User: The target is a Knr4/Smi1-like domain-containing protein, or possibly one domain of it: MNAVIDGLMLELEQQLEEKVAEDLRDLLDEYKQLEGAAPEQLQLFEAEFGIRLPQDFRSFYNKKNGSGYGFHVLYPGNEGDGEYTPFYLMSLDEMREVKSYFCERDERLDAYYSSEEIQQLDPEIKPYLFHKAWYPFATMAGGSLYLMLDFDPAEPGTSGQIIMYVHDPDFVYYIAPSFTELLRASNRNLRTEIEEVDY

The starting binder is a nanobody: EVQLVESGGGLVQPGGSLRLSCAASGRTLGIFNYGWFRQAPGKGRELVASIRGFNGREYYPDSVEGRFTISRDNAKRMVYLQMNSLRAEDTAVYYCAAWRGLIRSNSADYWGQGTQVTVSS

In silico complex, binder last:
Amino acid sequence: MNAVIDGLMLELEQQLEEKVAEDLRDLLDEYKQLEGAAPEQLQLFEAEFGIRLPQDFRSFYNKKNGSGYGFHVLYPGNEGDGEYTPFYLMSLDEMREVKSYFCERDERLDAYYSSEEIQQLDPEIKPYLFHKAWYPFATMAGGSLYLMLDFDPAEPGTSGQIIMYVHDPDFVYYIAPSFTELLRASNRNLRTEIEEVDY
Amino acid sequence: EVQLVESGGGLVQPGGSLRLSCAASGRTLGIFNYGWFRQAPGKGRELVASIRGFNGREYYPDSVEGRFTISRDNAKRMVYLQMNSLRAEDTAVYYCAAWRGLIRSNSADYWGQGTQVTVSS
Repeated sequence: MNAVIDGLMLELEQQLEEKVAEDLRDLLDEYKQLEGAAPEQLQLFEAEFGIRLPQDFRSFYNKKNGSGYGFHVLYPGNEGDGEYTPFYLMSLDEMREVKSYFCERDERLDAYYSSEEIQQLDPEIKPYLFHKAWYPFATMAGGSLYLMLDFDPAEPGTSGQIIMYVHDPDFVYYIAPSFTELLRASNRNLRTEIEEVDY
Repeated sequence: EVQLVESGGGLVQPGGSLRLSCAASGRTLGIFNYGWFRQAPGKGRELVASIRGFNGREYYPDSVEGRFTISRDNAKRMVYLQMNSLRAEDTAVYYCAAWRGLIRSNSADYWGQGTQVTVSS
């Protein structure tokens, strides 16, 4: 049980109820009726990959196994940005599918980029282009951006921190120290800076 | 179609300061990074400061670290470059730019027209 995550999920649903455009209401209804992953499904996922999902992430997925394909519920970004790229949360099965071809092996940054270019990497992230310890869990339609759990951070980072893969050119960025903080920032942006969800 | 317009360039003595401004307009995405590049005569364009759209983090190369500061006022859609302790080698045309992802030479998505900064005694 995680009271913080429960509160953030209630706030999220309230904001979506208030702001989702009329033509997206069927997707919202499907989201509201989504089932969570059973504890056994979460345990099987963990055993398959040899990882331990963060407790806050498990708490969310125990109530909602993703957000439904294409129903974007996350709006990461800085307060005051004004425009946000929305993400939908993948189900455990979608995460498994993406992991089967994305970050399934290690690829070091210095095989592709100069040391000067690598200086742009946030200090919380080890210098990989793709890393087996990175687990994509959210994306947008078209699949050009991924939010990922990072289980092998650099020294100032925290296991389970949120990083983002950005395509063209391929690189990664630090986003949040935890799923909770990602969701908190996303809810703030949705509440204060987005008048209507319409995509 | 993002438009970027720089201002604030000019002539300054060594040790002086200038503040450059970049007005951003058009349809911007929250994933864009913003930054300042400079190009001295006969040299390539080099990044001197950036601020990231997703986490607000600033990046500076060693050549300007501690002397230049980038900042953003999202309400005004402005990006600034505060340049302190200016040196003759800072003389260049300064460009505001926007891009997503890693910046590589000439890979920014949008560029301003540039503003001249001249540091001369």

Where do the two meet?

Reply: The target offers a helical stretch around Glu117 and Gln120, strands bearing Met164, Tyr173 and Ile175, and acidic loops carrying Asp81, Glu83, Asp122 and Glu124. The binder's CDR3 lies against the helical stretch, CDR2 meets the strands and Asp122, and CDR1 and the framework approach Asp81 and Glu83. Numbering is sequential along each chain, with no antibody scheme. All structures and binding outcomes here come from computer prediction, not measurement.

User: What happens with binder Arg27 to His in CDR1, together with Tyr59 to Gln in CDR2?

Reply: Predicted binding is about the same, so the starting design remains the current lead. Arg27 only grazes target Glu83, and histidine makes no lasting contact. Tyr59 brushes target Gln119, while glutamine brushes Gln119 and Gln120. Both positions appear peripheral.

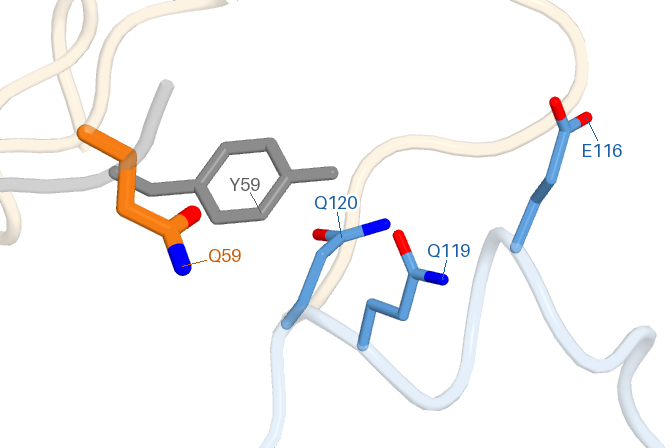
Tyr59 to Gln near target Glu116, Gln119 and Gln120, with the old side chain gray, the new one orange and target residues blue. Here and below, any dashes link polar atoms that lie close in one sampled model; the description keeps to bonds found in a majority of the models.

User: And Arg57 to Glu, in CDR2?

Reply: The modelled interaction gets much weaker, and the mutation is dropped. Arg57 forms salt bridges with target Asp122 and Glu124 and rests against Tyr174. The glutamate variant has no reliable placement on the target. It probably suffers both from losing those bridges and from bringing negative charge to an acidic patch.

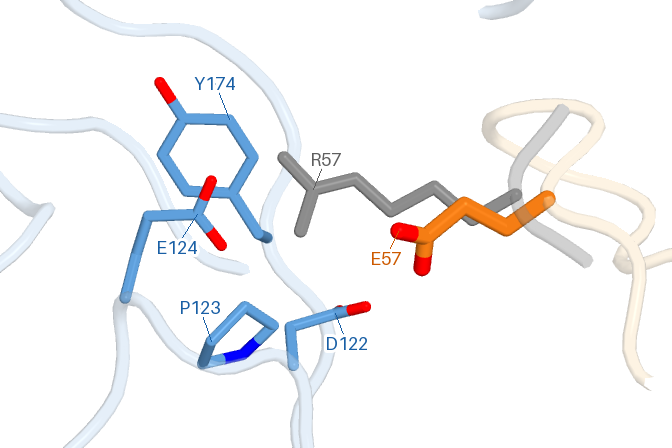
Arg57 to Glu, with target Asp122, Glu124 and Tyr174.

User: What about Gly30 to Asn in CDR1, plus Phe54 to Leu in CDR2?

Reply: The pair leaves predicted binding essentially unchanged and is not kept. Gly30 hardly reaches the target, whereas asparagine hydrogen bonds to Asp81 and the backbones of Pro76, Glu83 and Thr85. Leu54 sits against target Met164 and Ile175, as phenylalanine does. Elsewhere, binder Asn33 and Arg100 gain hydrogen bonds, while Asn74 and Leu102 lose some and Arg57 leaves target Tyr174. The gains and losses may cancel.

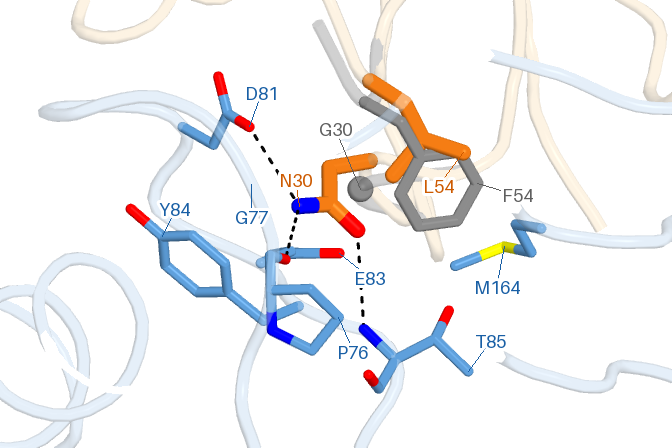
Gly30 to Asn and Phe54 to Leu, with target Pro76, Asp81, Glu83, Thr85 and Met164.

User: How does Thr28 to Val, in CDR1, fare?

Reply: There is no appreciable change in the modelled interaction, and the current lead stands. Thr28 hydrogen bonds through its backbone to target Glu83, which the similarly shaped valine merely skims. Neither that bond nor the threonine hydroxyl seems essential.

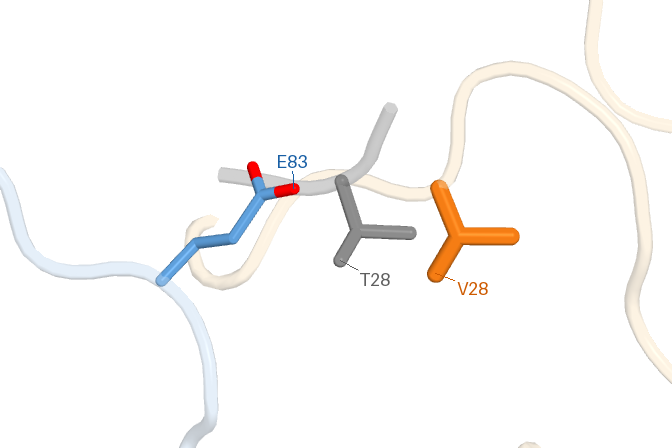
Thr28 to Val beside target Glu83.

User: What does Asn55 to Val do in CDR2?

Reply: This variant is predicted to bind about as tightly, so Asn55 stays. Asparagine hydrogen bonds to target Asp122 and the backbone of Tyr174. Valine cannot make those side-chain bonds and leans on Ile175 instead. The binder shifts, bringing its Phe54 against target Thr85 and Phe87, so new nonpolar contact may offset the lost polar bonds.

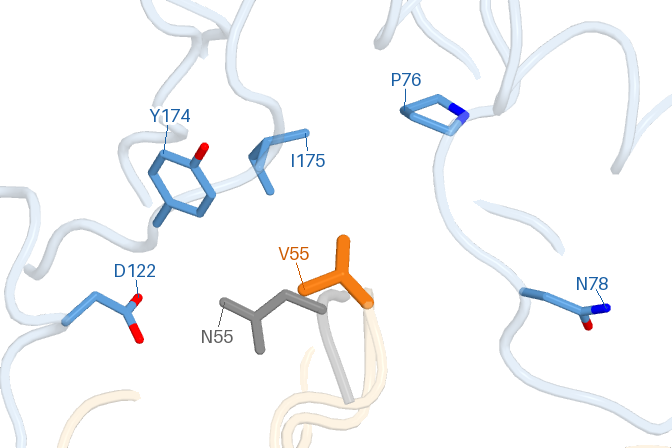
Asn55 to Val among target Asp122, Tyr174 and Ile175.

User: And Phe54 to Leu by itself?

Reply: Predicted binding holds level, and the current lead is unchanged. Leucine keeps the contacts with target Met164 and Ile175 and adds Tyr173, while binder Asn74 loses its hydrogen bond to the backbone of target Gly80. This hydrophobic patch apparently does not require an aromatic ring.

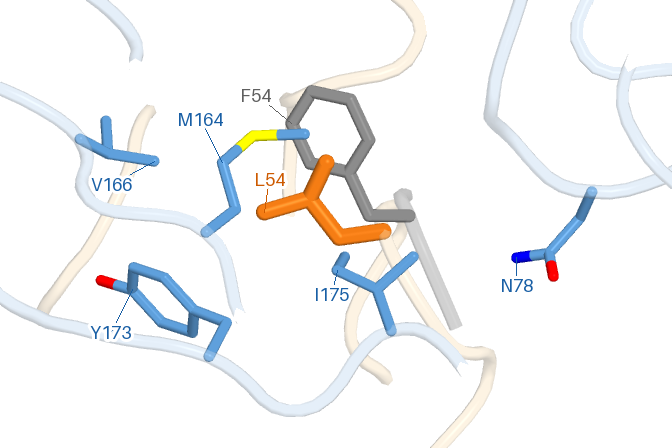
Phe54 to Leu, with target Met164, Tyr173 and Ile175.

User: What about Phe54 to Val?

Reply: The design is predicted to bind more tightly and becomes the current lead. Valine nestles against target Met164 and Tyr173, giving up phenylalanine's contact with Ile175. Binder Leu102 also loses its backbone hydrogen bond to Tyr173. The contacts alone do not explain the gain, but since leucine is neutral, a shorter side chain may let CDR2 settle more comfortably.

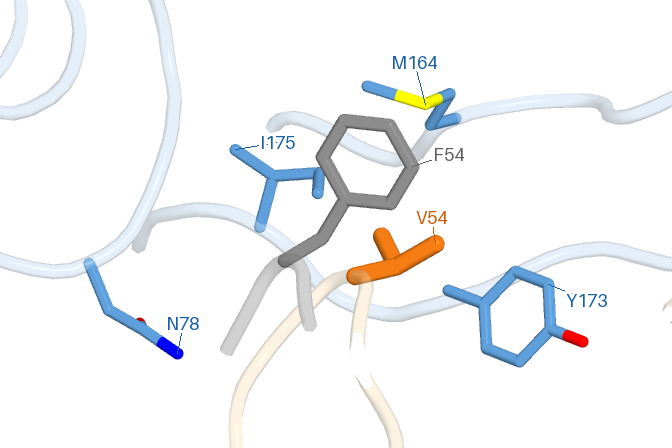
Phe54 to Val, with target Met164, Tyr173 and Ile175.

User: With Val54 in place, what does Asn55 to Pro do?

Reply: It makes the modelled interaction far weaker and is discarded. No dependable bound arrangement emerges to replace the one in which Asn55 bonds to target Asp122 and Tyr174. Valine gives up those bonds without penalty in the earlier design, so the likelier cause is proline's rigid ring and missing backbone NH distorting the loop.

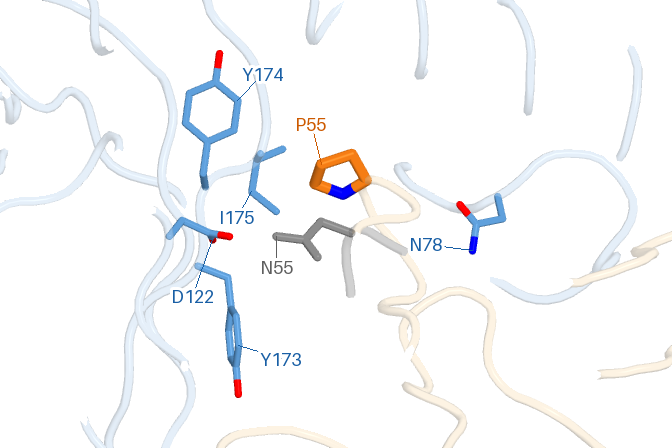
Asn55 to Pro near target Asn78, Asp122 and Tyr174.

User: And Gly101 to Leu, in CDR3?

Reply: The binder is predicted to bind much more weakly, so glycine stays. The Gly101 backbone hydrogen bonds to target Tyr173. Leucine loses that bond and touches Pro169 instead, and binder Arg104 loses its bond to the backbone of target Tyr112. The loop probably needs glycine's small size or flexibility to lie this close.

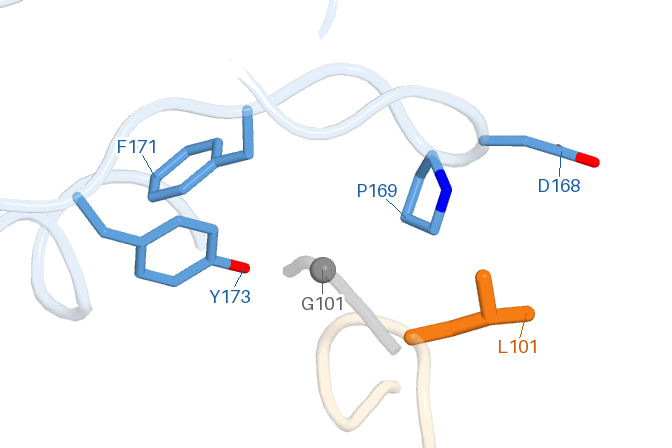
Gly101 to Leu, with target Pro169, Phe171 and Tyr173.

User: What comes of Arg57 to Phe?

Reply: Predicted binding weakens sharply, and Arg57 is retained. Phenylalanine could in principle stack on target Tyr174, but it cannot form salt bridges with Asp122 and Glu124, and the binder finds no convincing position. With both a neutral and an acidic replacement faring badly, the positive charge itself seems to matter.

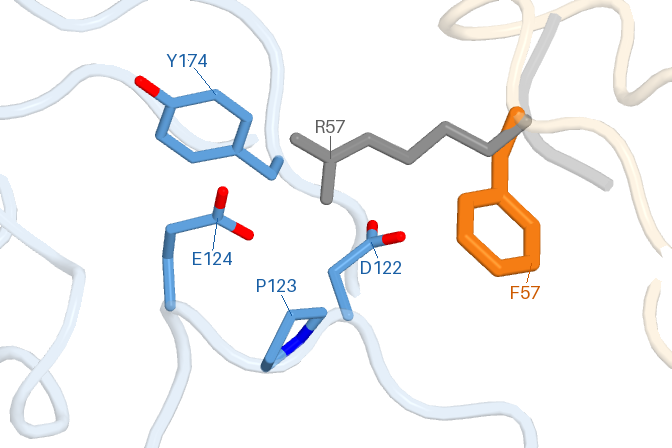
Arg57 to Phe, with target Asp122, Glu124 and Tyr174.

User: How about Thr28 to Gly?

Reply: The modelled interaction gets stronger, and this design, carrying Gly28 and Val54, becomes the current lead. Going into this step, Thr28 only grazes target Glu83, and glycine has no persistent contact at all, so contacts do not account for the gain. Threonine and valine are both branched near the backbone, and glycine may free CDR1 to take a more suitable shape.

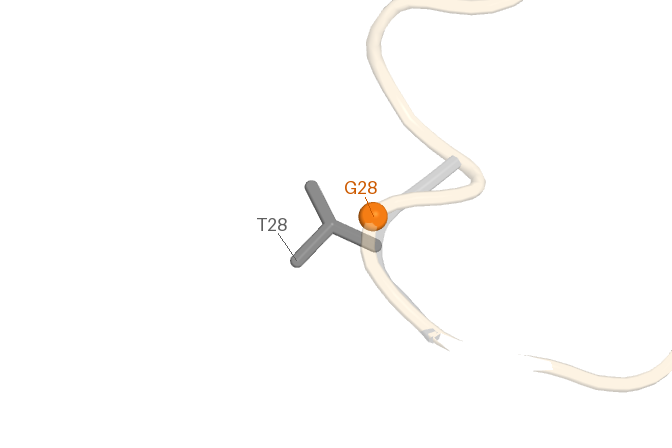
Thr28 to Gly, with the old binder laid onto the new pose and no target residue near enough to draw.

User: What about Asn33 to Asp in CDR1, with Ile103 to Leu in CDR3?

Reply: Together they make no real difference to predicted binding and are not carried forward. In the current lead, Asn33 hydrogen bonds to target Tyr173, which aspartate scarcely reaches. Leu103 preserves isoleucine's backbone hydrogen bond to target Gln120, while binder Arg52 no longer rests against Gln120. This step cannot separate the two mutations' effects.

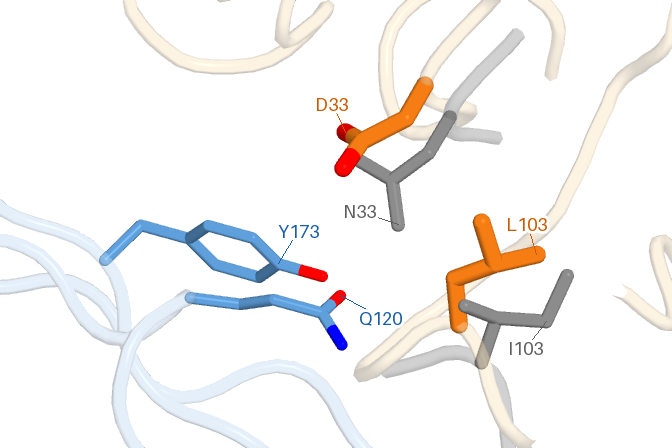
Asn33 to Asp and Ile103 to Leu, with target Gln120 and Tyr173.

User: And Asn33 to Asp alone?

Reply: That variant is predicted to bind more weakly, so it is set aside. The hydrogen bond to target Tyr173 disappears with nothing in its place. Binder Arg52 again loses its packing against target Gln120, and binder Asn55 loses a backbone bond to target Asn78. Extra negative charge may be unwelcome near this acidic surface. Since the pair is neutral, Leu103 appears to compensate there.

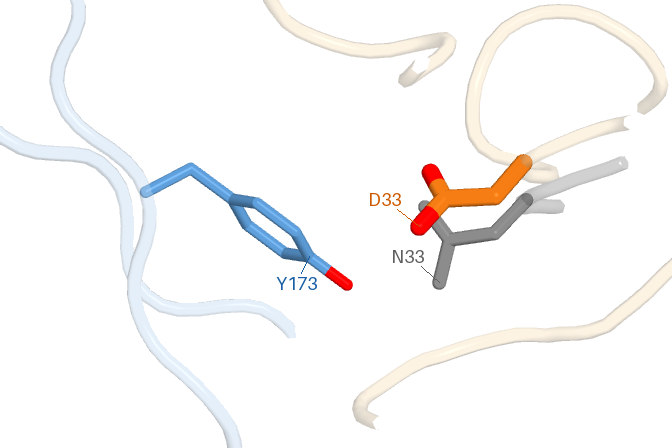
Asn33 to Asp beside target Tyr173.

User: What does Leu102 to Ile do in CDR3?

Reply: The modelled interaction stays much as it is, and so does the current lead. Leucine lies against target Tyr113, Gln120 and Phe171. Isoleucine keeps all three and adds Glu117, while binder Arg52 loses its packing against Gln120. Either hydrophobic shape seems to suit this partly aromatic surface.

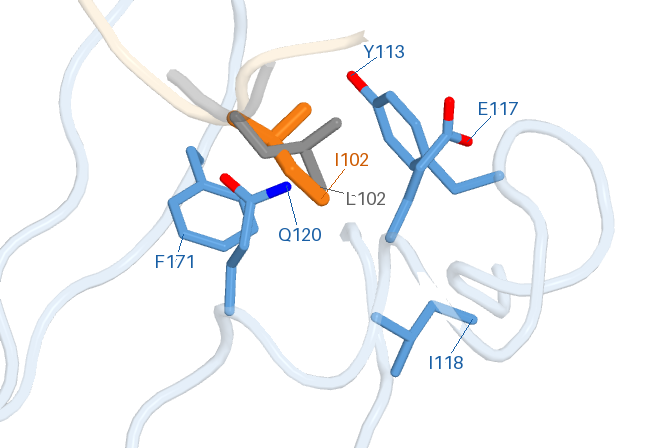
Leu102 to Ile among target Tyr113, Glu117, Gln120 and Phe171.

User: And Leu102 to Ile combined with Ile103 to Leu?

Reply: This combination is predicted to bind more tightly, and both mutations join the current lead. Ile102 again adds target Glu117 to its contacts, and Leu103 keeps the backbone bond to Gln120. Binder Asn33 loses its hydrogen bond to target Tyr173, so that bond seems dispensable. Ile102 alone is neutral, which points to Leu103 or to the pairing. Leu103 is never tried by itself, though, and its contacts do not reveal why it would help.

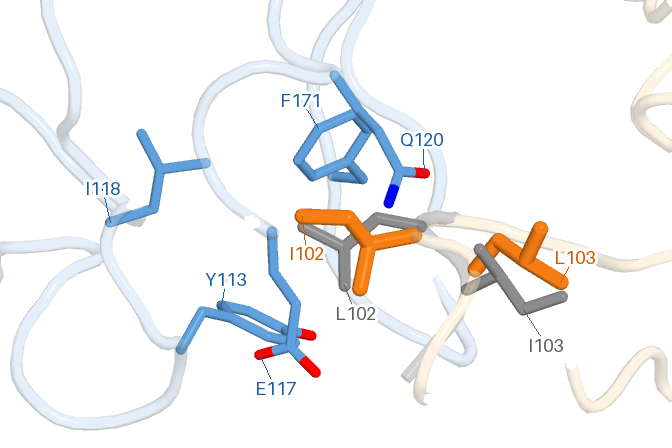
Leu102 to Ile and Ile103 to Leu, with target Tyr113, Glu117, Gln120 and Phe171.

User: What happens with Ile102 to Pro?

Reply: The modelled interaction becomes far weaker, and isoleucine stays. Proline still touches target Tyr113, Glu117 and Phe171 but loses Gln120. Binder Arg104 lets go of target Tyr112 and Tyr113, and binder Asn55 of target Asn78. New hydrogen bonds from binder Gly28, Gly53 and Arg77 do not make up for this. Proline probably bends CDR3 away from the shape its neighbours need.

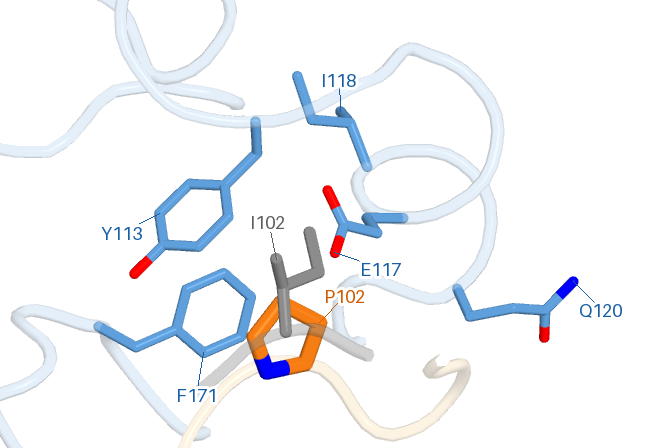
Ile102 to Pro among target Tyr113, Glu117, Gln120 and Phe171.

User: Which design comes out best?

Reply: The one combining Thr28 to Gly, Phe54 to Val, Leu102 to Ile and Ile103 to Leu. It has a confidently modelled interface and is predicted to bind much more tightly than the start.

Its sequence is: EVQLVESGGGLVQPGGSLRLSCAASGRGLGIFNYGWFRQAPGKGRELVASIRGVNGREYYPDSVEGRFTISRDNAKRMVYLQMNSLRAEDTAVYYCAAWRGILRSNSADYWGQGTQVTVSS

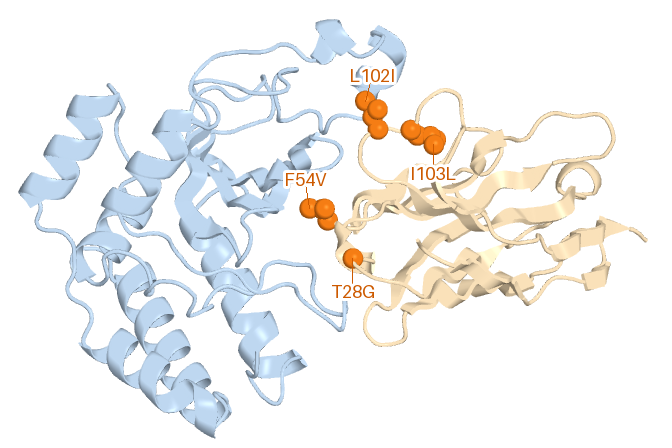
The whole final complex, with the target pale blue, the binder pale orange and the side chains that differ from the start as orange spheres.

User: So what does this target want from a binder?

Reply: The predictions favor positive charge facing its acidic residues, most clearly binder Arg57 against target Asp122 and Glu124. Binder Arg52, Arg72, Arg77 and Arg104 form salt bridges with target Asp122, Asp81, Glu83 and Glu117 respectively, though no step tests them.

They also favor a compact hydrophobic residue, valine, at binder position 54, against target Met164 and Tyr173. In CDR3, they favor glycine at 101 beside target Tyr173, isoleucine at 102 against Tyr113 and Phe171, and leucine at 103 with its backbone bonded to Gln120. Glycine is preferred at 28, apparently for loop shape.

They argue against removing the positive charge at 57, adding bulk at 101, introducing aspartate alone at 33, or placing proline at 55 or 102.